# Designing an Antibody Against a DNA-Binding Protein from Anaerolineae

The target is a DNA-binding protein from Anaerolineae; the sequence may be only one domain of it.

Target sequence: MPMHKNEDLHDCLTAVLTAQEAATLWGLSRNAVSDACRRGALRGRKSEKTWLVTVLDMLVYQRGRYWPDSIPDEIRPALDQAIAFMKDAE

Starting antibody, heavy then light variable domain: VH: EVQLLESGGGLEQPGGSLRLSCVVSGFTISDYSMNWVRQAPGKGLEWVAIILLFGGYTYHADSVKGRFTISRDDSKNTLFLQMNNLRAEDTAVYYCTTDRSIFNPDDKPFWGQGTLVTVSS VL: DIVMTQSPLSLPVSPGEPASISCRSTQSLLTNGKNNLDWYLQKPGQSPQLLIYLVSKRASGVPDRFSGSGSGTYFTLKISRVEAEDFGVYYCVQNSPDSDTFGQGTKLEIK

Here is the predicted structure of the unmutated complex.
Amino acid sequence: MPMHKNEDLHDCLTAVLTAQEAATLWGLSRNAVSDACRRGALRGRKSEKTWLVTVLDMLVYQRGRYWPDSIPDEIRPALDQAIAFMKDAE
Amino acid sequence: EVQLLESGGGLEQPGGSLRLSCVVSGFTISDYSMNWVRQAPGKGLEWVAIILLFGGYTYHADSVKGRFTISRDDSKNTLFLQMNNLRAEDTAVYYCTTDRSIFNPDDKPFWGQGTLVTVSS
Amino acid sequence: DIVMTQSPLSLPVSPGEPASISCRSTQSLLTNGKNNLDWYLQKPGQSPQLLIYLVSKRASGVPDRFSGSGSGTYFTLKISRVEAEDFGVYYCVQNSPDSDTFGQGTKLEIK
């Protein structure tokens, strides 16, 4: 996914993924992502048969130990901004 | 510059409780996921718990799940470990440490000097 | 649960000699082409410090005589020439999103 501007970077970080899409980006099984959501380890919302998660929630869940190749390093400053925004929202 | 100071360790009986504190200076803990790691005397390291950067998410090792609770008070720059129903195998030095930075993965985690918890009958 | 097993548990070495420490996991650590495996050193009387992350990447300030390799279930830390400050206990650790597991440690000690 190409990044265009700070707003586009922020939208990427808050973009919603299905469990399968998140699994593909992070090289996990879909069950690993959905099980994490069920345990409350990964923030998500269930819609029908699938869990929905954000890019930012996946980055935090991975504890900064793994960046998927498809998320550009240039989004790191926008990550700081998105984290601050989420802290204000509680 | 950077300092993580653990306190609250001591001698306790099995079944008792202790609350560990880790007061941090030199950085803001709200920017980090935070861990407790323990080391029994003469033994290796054992991860105990993590509290994530935000969202209130916590994870505990199976050996302490249901007995220990990690928490944080970002306004006091302090990490906590509530330890209930203590057992002899909980005897260890307890370290407060940052998780690796999600911003700069090259940076080493910060570690405290540890506080000793002894559980004996 | 993932178990991490180190070998050897004790490694006597003279300064200037190479050293090699292995770490084996009961499950593959491979995720999206990368393995979540770190190495720590705990020098006598000190807190642990990170040496290597993601199998082979050196943390800040770690000299290039330290190298890590491996994939899946078998990993190796090598020191090309042991220096006096390298003695202590080395731990591998697997990092999953909701838990960490340390190996039992390898004591690198003067021969």

Both the structures and the verdicts on binding below are computed predictions, and no experiment has tested any of them.

## Heavy Loop 3 and the Target's Arginines

Residues are numbered sequentially along each chain as shown. The first design carries one mutation, D99A, in the third heavy loop. Heavy Asp99 lies against the target's Arg63 and forms salt bridges with Arg63 and Arg65. Alanine keeps the backbone but has neither charge nor reach.

It seems that D99A, when placed in the starting antibody, is unfavorable to predicted binding. The starting antibody therefore remains the current lead, the design on which the next mutations are made. The variant has no reliable modelled pose, so its new contacts cannot be read. The likely reason is the loss of a negative charge facing two arginines.

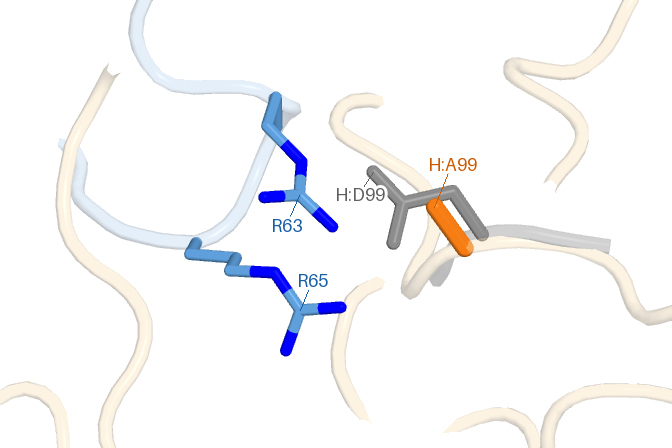
Heavy D99A, with the old side chain in gray, the new one in orange and target residues Arg63 and Arg65 in blue; the variant is laid onto the earlier design's pose. Each close-up shows one of several predicted models, with close polar atoms joined by dashes; only those that persist from model to model count as bonds in the text.

## Heavy Loop 2 and Its Light-Chain Partners

The next design combines heavy F54Y with light T31I and N95V. Heavy Phe54 rests against the target's Leu56, Val60, Met86 and Lys87. Light Thr31 only grazes Trp26, Gly27, Leu28 and Tyr66, while light Asn95 hydrogen-bonds to Arg65 and lies against it.

Following these three mutations, predicted binding to the target is enhanced, and the triple mutant becomes the current lead. Heavy Tyr54 now hydrogen-bonds to Asp57 and touches Arg43, Val60 and Lys87. Light Ile31 settles on Tyr66. Light Val95 keeps its contact with Arg65 and gains a backbone hydrogen bond to Tyr66, and light Asn36 picks up a hydrogen bond to Arg65. Tyrosine's added hydroxyl may help by giving an aromatic ring a polar partner, but the three changes arrive together and none can be credited alone.

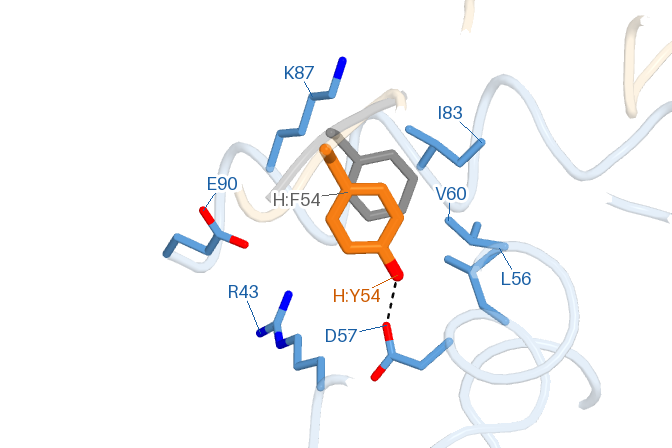
Heavy F54Y, with target residues Arg43, Leu56, Asp57, Val60, Ile83, Lys87 and Glu90.

The following design pairs heavy L52K with light D98E. Heavy Leu52 sits on the target's Val60. Light Asp98 has only a glancing contact with Arg39 in the current lead.

The outcome of L52K with D98E is a gain in predicted binding to the target, and the pair is carried forward. Heavy Lys52 still covers Val60, and also reaches Arg63 and hydrogen-bonds to the backbone of Tyr61. Light Glu98 forms a salt bridge with Arg39 and both touches and hydrogen-bonds to Tyr61. Light Ser99 adds a backbone hydrogen bond to Arg63. A plausible reason is length: both new side chains are longer than the old ones and end in a charged group. The two contributions remain unseparated.

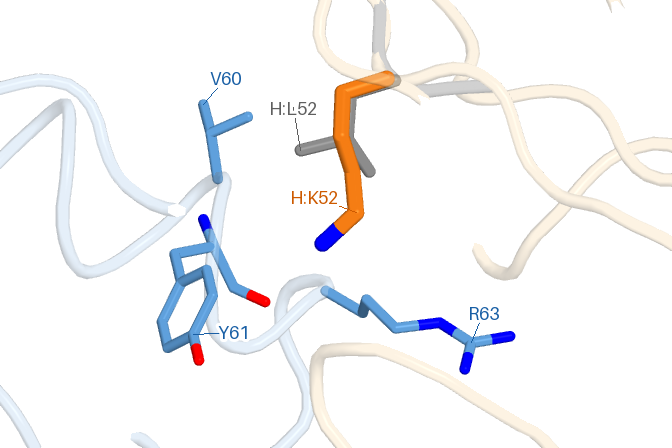
Heavy L52K, with target residues Val60, Tyr61 and Arg63.

Now a single mutation, heavy G55N. Heavy Gly55 has no side chain beyond hydrogen and makes no lasting contact with the target.

The G55N variant binds the target better, probably, according to the prediction, and it becomes the current lead. Heavy Asn55 hydrogen-bonds to the target's Asp57. Because nothing else changes, the predicted gain belongs to this mutation, and the likely reason is a polar side chain placed where there was none.

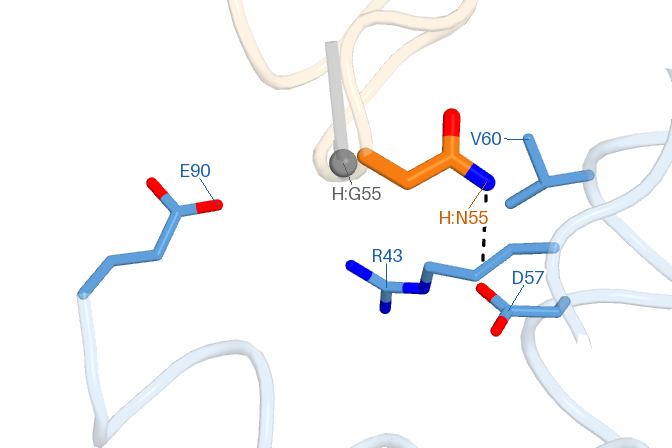
Heavy G55N, with target residues Arg43, Asp57, Val60 and Glu90.

## The Third Loops Around Tyr61 and Arg39

The next design brings together heavy I102V, light I31M and light P97W. Heavy Ile102 rests on the target's Leu59, Arg63 and Gly64. Light Ile31 lies against Tyr66, and light Pro97 against Tyr61.

It seems that this trio, when placed in the current lead, is strongly unfavorable to predicted binding, so the lead does not change. Heavy Val102 keeps Arg63 and Gly64 but gives up Leu59, and light Met31 merely brushes Tyr66. Light Trp97 actually touches more of the target, reaching Leu28, Tyr61, Gln62 and Tyr66. Elsewhere, light Asn32 loses Trp26 and light Val95 loses Arg63, while heavy Asn55 gains Arg43 and light Leu54 gains Arg65. These contacts do not explain so large a drop, and the trio cannot be untangled.

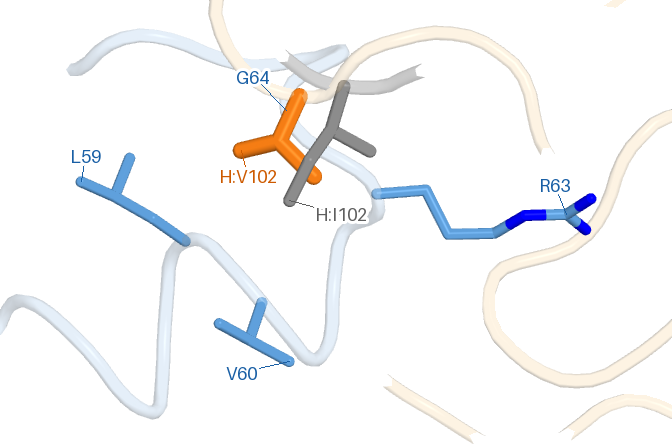
Heavy I102V, with target residues Leu59, Val60, Arg63 and Gly64.

Another design joins heavy F103L with light E98S. Heavy Phe103 sits on the target's Ile83 and Lys87. Light Glu98 holds the salt bridge with Arg39 and the contact and hydrogen bond with Tyr61.

Following F103L and E98S, predicted binding to the target is greatly reduced, and the lead stands. Heavy Leu103 still covers Ile83 and Lys87 and adds Met86. Light Ser98 has no stable contact with the target, although light Asn36 gains a hydrogen bond to Arg65. The shorter, uncharged serine is the likelier source of the loss, since leucine keeps its greasy contacts, but the pair is not tested separately.

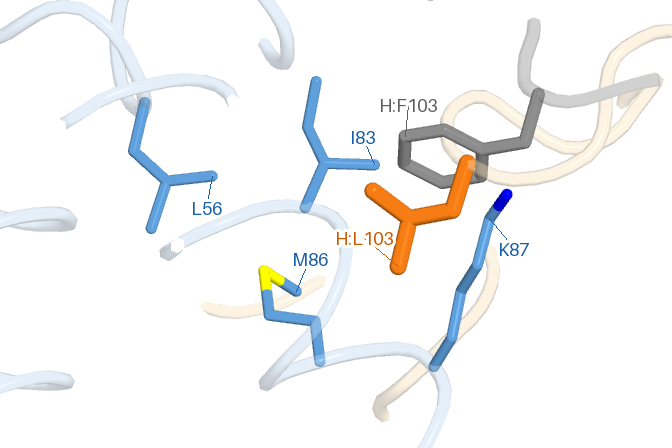
Heavy F103L, with target residues Leu56, Ile83, Met86 and Lys87.

Next come heavy Y54V, heavy Y59L and light V95D. In the current lead, heavy Tyr54 no longer has a lasting contact with the target. Heavy Tyr59 lies against Ala41 and hydrogen-bonds to its backbone, and light Val95 rests on Arg63 and Arg65.

The outcome of these three mutations is a large loss of predicted binding to the target, and the lead is retained. Light Asp95 does form salt bridges with Arg63 and Arg65. Heavy Val54 finds no stable partner, and heavy Leu59 touches Ala41 without the hydrogen bond. The whole pose shifts: heavy Lys52 leaves Arg63 and light Ser99 loses its backbone hydrogen bond there, while heavy Tyr57 gains Gly40. One likely contributor is that leucine's side chain cannot hydrogen-bond; the new salt bridges evidently do not make up the difference.

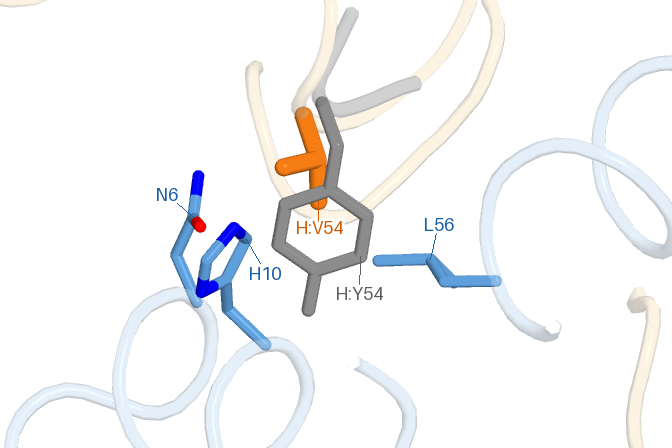
Heavy Y54V, with target residues Asn6, His10 and Leu56; the old binder is laid onto the new pose.

## Light Loop 1 and the First Two Heavy Loops

The mutation here is light N32Y, on its own. Light Asn32 sits on the target's Trp26 and Gly27.

The N32Y variant binds the target about equally, probably, as far as the model can tell, and the lead is kept. Light Tyr32 leaves both residues and just grazes Tyr66, and light Lys34 loses its salt bridge with Asp69. In return, heavy Ser30 hydrogen-bonds to Lys87, heavy Tyr54 reaches Ile83 and heavy Ile102 reaches Leu79. The new contacts may offset the lost ones.

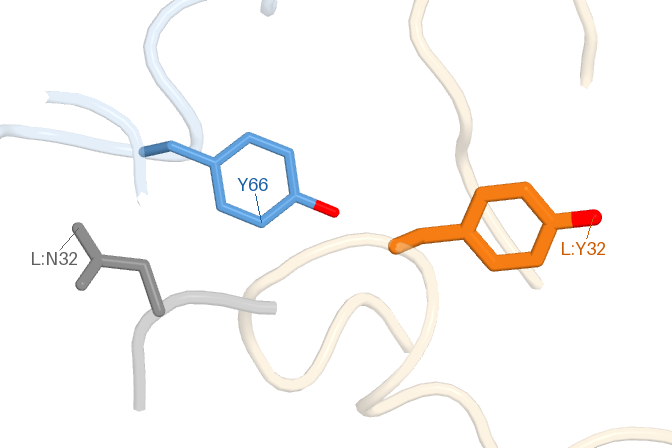
Light N32Y, with target residue Tyr66; the old binder is laid onto the new pose.

The next design carries heavy D31S and L53F. Heavy Asp31 lies near the target's Glu90, a pairing of like charges. Heavy Leu53 rests on Val60.

It seems that D31S with L53F, when placed in the current lead, is inconsequential for predicted binding, and the lead is unchanged. Heavy Ser31 touches Glu90 only lightly, heavy Phe53 still covers Val60, and heavy Tyr54 joins it there. Phenylalanine probably serves as well as leucine because both are hydrophobic. Relieving the like charges brings no visible benefit in this pair.

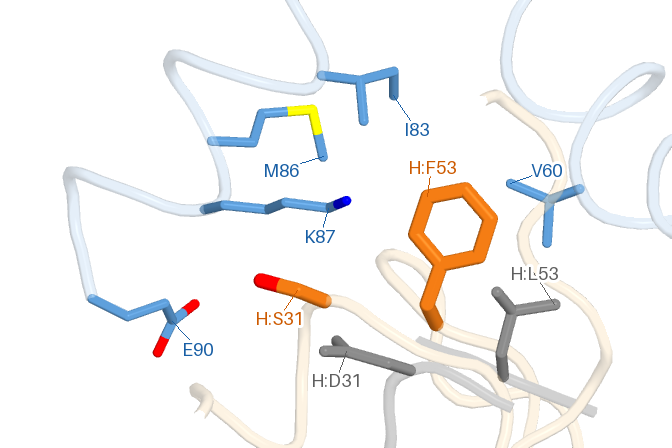
Heavy D31S and L53F, with target residues Val60, Ile83, Met86, Lys87 and Glu90.

Heavy K52E is tried alone. Heavy Lys52 lies on the target's Val60 and Arg63 and hydrogen-bonds to the backbone of Tyr61.

Following K52E, predicted binding to the target is reduced, so the lead holds. Heavy Glu52 keeps only Val60. Heavy Tyr59 gains Tyr61 and light Asn36 gains a hydrogen bond to Arg65, but these do not compensate in the prediction. The likely reason is the lost hydrogen bond to Tyr61; a negative charge near Arg63 is not enough by itself.

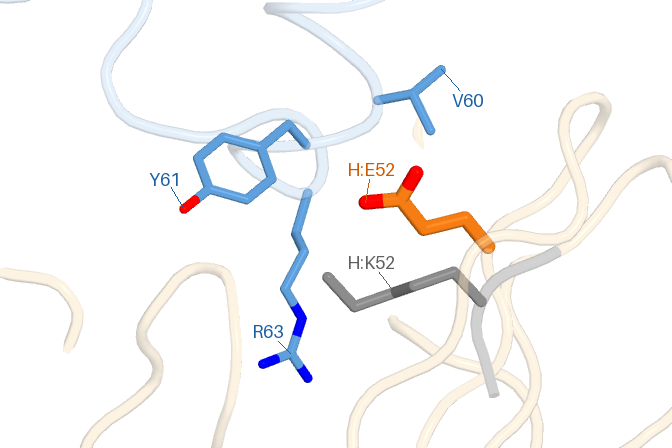
Heavy K52E, with target residues Val60, Tyr61 and Arg63.

The same position changes again in a design with heavy I50W and K52V. Heavy Ile50 rests on the target's Arg63, beside the lysine contacts just described.

The outcome of I50W with K52V is a large loss of predicted binding to the target, and the lead remains. No trustworthy pose is available, so the new contacts are unknown. Valine cannot supply lysine's hydrogen bond, which may be part of the cause, but the much bulkier tryptophan could matter too.

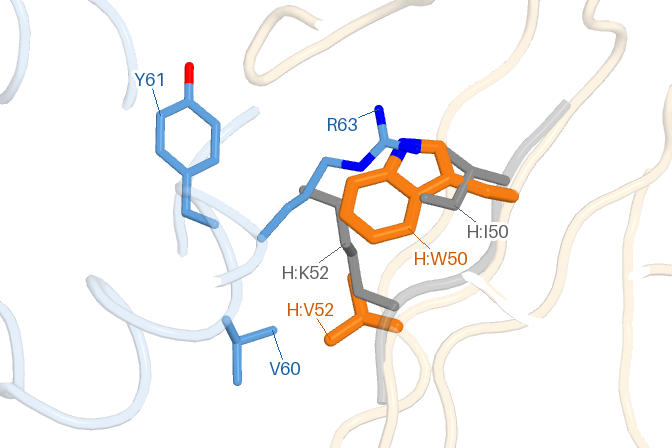
Heavy I50W and K52V, with target residues Val60, Tyr61 and Arg63; the variant is laid onto the earlier design's pose.

## Arg63, Arg65 and Tyr66 Seen from Both Chains

Heavy D99N now appears with light N36Y. In the current lead, heavy Asp99 forms a salt bridge with the target's Arg63. Light Asn36 lies against Arg65 and Tyr66 and hydrogen-bonds to Tyr66.

The double mutant binds the target worse, probably, by the model's estimate, and the lead stays in place. Heavy Asn99 turns to Arg65, touching it and hydrogen-bonding to it. Light Tyr36 contacts Arg63 and Tyr66. The pose shifts, with heavy Lys52 leaving Arg63 and hydrogen-bonding to the backbone of Val60, heavy Ile102 trading Gly64 for Trp67, and light Leu54 reaching Asp69. Heavy Arg100 also moves away from Arg65. Asparagine carries no charge, so losing the salt bridge is a reasonable suspect, though not an isolated one.

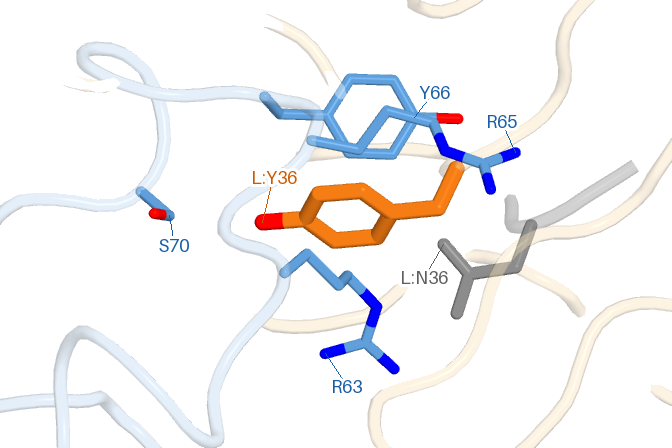
Light N36Y, with target residues Arg63, Arg65, Tyr66 and Ser70.

Three mutations follow: heavy I50L, heavy L53V and light N36K. As before, heavy Ile50 covers Arg63, heavy Leu53 covers Val60, and light Asn36 engages Arg65 and Tyr66.

It seems that this set, when placed in the current lead, makes no real difference to predicted binding, and the lead is not replaced. Heavy Leu50 and Val53 keep their predecessors' contacts. Light Lys36 hydrogen-bonds to Gln62 and stays on Tyr66. In a shifted pose, heavy Tyr54 gains Val60, heavy Asn55 gains Arg43 and heavy Tyr57 gains Gly40, while heavy Ile102 loses Gly64, light Asn32 loses Trp26 and heavy Arg100 moves off Arg65. The heavy swaps are probably mild because each exchanges one aliphatic side chain for another.

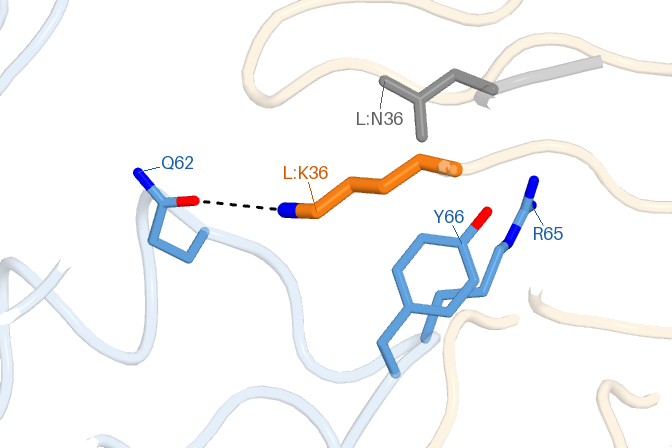
Light N36K, with target residues Gln62, Arg65 and Tyr66.

Heavy Y59V and D99E come next. Heavy Tyr59 touches Ala41 and hydrogen-bonds to its backbone; heavy Asp99 holds its salt bridge with Arg63.

Following Y59V and D99E, predicted binding to the target is greatly reduced, and the lead persists. Heavy Glu99 keeps the salt bridge and also lies against Arg63, but heavy Val59 has no lasting contact. Heavy Ser30 and Asp31 gain a hydrogen bond and a salt bridge with Lys87, heavy Tyr54 gains Ile83, and light Lys34 loses Asp69. The loss of tyrosine's polar contact is the likelier cause, because the acid at 99 still finds its arginine.

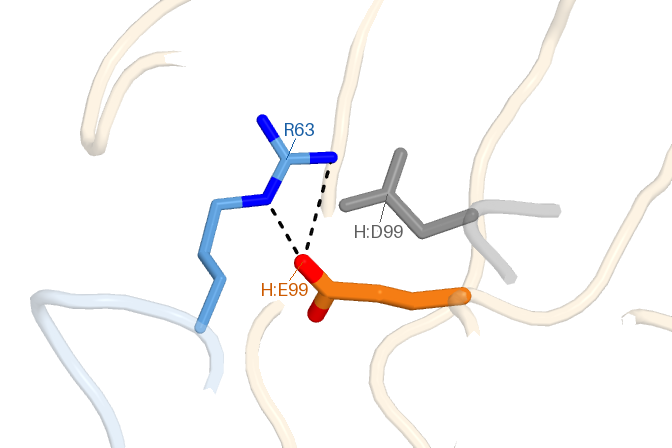
Heavy D99E, with target residue Arg63.

Light I31Y and N32T are tested together. Light Ile31 lies on the target's Tyr66, and light Asn32 on Trp26 and Gly27.

The outcome of I31Y with N32T is no real change in predicted binding to the target, and the lead carries on. Light Tyr31 keeps Tyr66 and adds Leu28; light Thr32 keeps both its partners and also adds Leu28. The pose shifts, light Asn36 gains a hydrogen bond to Arg65, and light Lys34 loses Asp69. The extra contacts may simply balance that lost salt bridge.

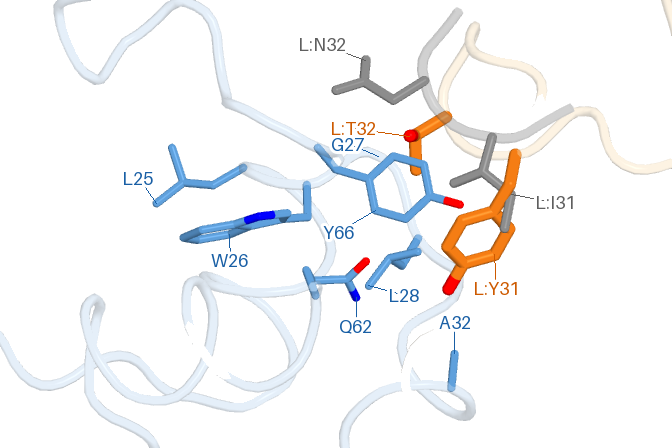
Light I31Y and N32T, with target residues Leu25, Trp26, Gly27, Leu28, Ala32, Gln62 and Tyr66.

Light D100Q is a single mutation. Light Asp100 forms a salt bridge with the target's Arg63.

The D100Q variant binds the target about equally, probably, in the model's view, and the lead is untouched. Light Gln100 hydrogen-bonds to Arg63, and light Asn36 gains a hydrogen bond to Arg65. A polar side chain seems to suffice here, perhaps because other residues also engage Arg63.

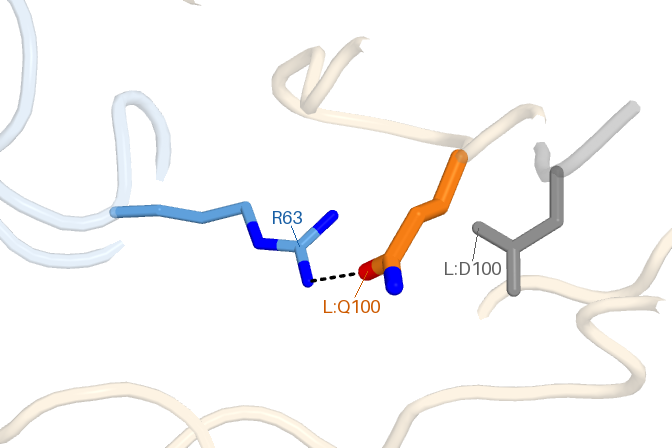
Light D100Q, with target residue Arg63.

One more design unites heavy I50Y, heavy Y54V and light P97K. Heavy Ile50 covers Arg63, heavy Tyr54 has no lasting contact, and light Pro97 lies against Tyr61.

It seems that this trio, when placed in the current lead, is strongly unfavorable to predicted binding. No dependable pose exists, so the contacts cannot explain the result. Lysine does add positive charge to an arginine-rich surface, which may contribute.

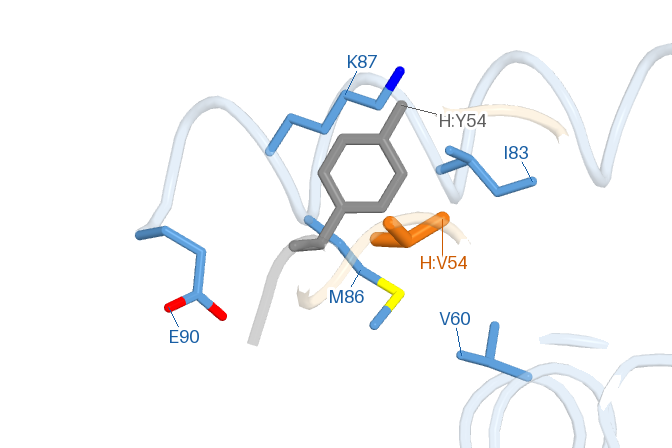
Heavy Y54V, with target residues Val60, Ile83, Met86, Lys87 and Glu90.

## The Whole Interface

The best design overall is the lead that took shape with G55N. It carries heavy L52K, F54Y and G55N and light T31I, N95V and D98E, and is predicted to bind far better than the starting antibody. Its modelled interface earns only moderate confidence.

Final antibody, heavy then light variable domain: VH: EVQLLESGGGLEQPGGSLRLSCVVSGFTISDYSMNWVRQAPGKGLEWVAIIKLYNGYTYHADSVKGRFTISRDDSKNTLFLQMNNLRAEDTAVYYCTTDRSIFNPDDKPFWGQGTLVTVSS VL: DIVMTQSPLSLPVSPGEPASISCRSTQSLLINGKNNLDWYLQKPGQSPQLLIYLVSKRASGVPDRFSGSGSGTYFTLKISRVEAEDFGVYYCVQVSPESDTFGQGTKLEIK

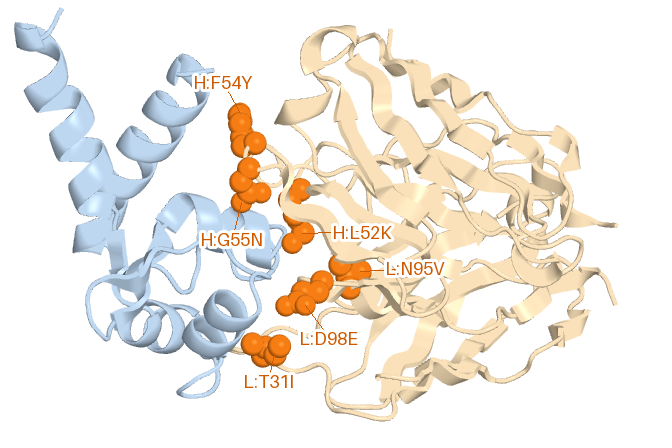
The whole final complex, with the target in pale blue, the binder in pale orange and the side chains that differ from the start as orange spheres.

## What This Target Wants from a Binder

The predictions favor a binder that answers the target's arginines with well-placed polar and acidic groups. Heavy 99 should be acidic: alanine alone is unfavorable, and asparagine appears in a weaker pair. Glutamate keeps the salt bridge, but its poor result comes alongside Y59V, so it remains unsettled. Light 98 favors glutamate, long enough to reach Arg39 and Tyr61, though its evidence always comes from combinations. Light 100 is more forgiving, since glutamine does as well as aspartate.

In heavy loop 2, position 52 favors lysine, with glutamate clearly worse on its own, and position 55 favors asparagine facing Asp57. Tyrosine at 59 looks important for Ala41, as both hydrophobic replacements occur in much weaker designs, but never alone. Tyrosine at 54 has similar, equally entangled support, and its own contacts are unsteady. Heavy 50 accepts isoleucine or leucine; the large aromatics tried there come with heavy losses in mixed designs. Heavy 53 tolerates several hydrophobic side chains.

On the light chain, positions 31 and 32 accept varied side chains against Tyr66 and Trp26, although methionine at 31 is unresolved. Position 36 tolerates lysine in one combination, while tyrosine there is unresolved. Proline at 97 is the safer choice, since tryptophan and lysine both appear in failing trios. Valine at 95 belongs to a favorable set, and aspartate there does not rescue a poor one.

What to avoid, then, is removing the acid at heavy 99, reversing the charge at heavy 52, or counting contacts as if each were worth the same. Several weak designs gain contacts, even salt bridges, and are still predicted to bind worse.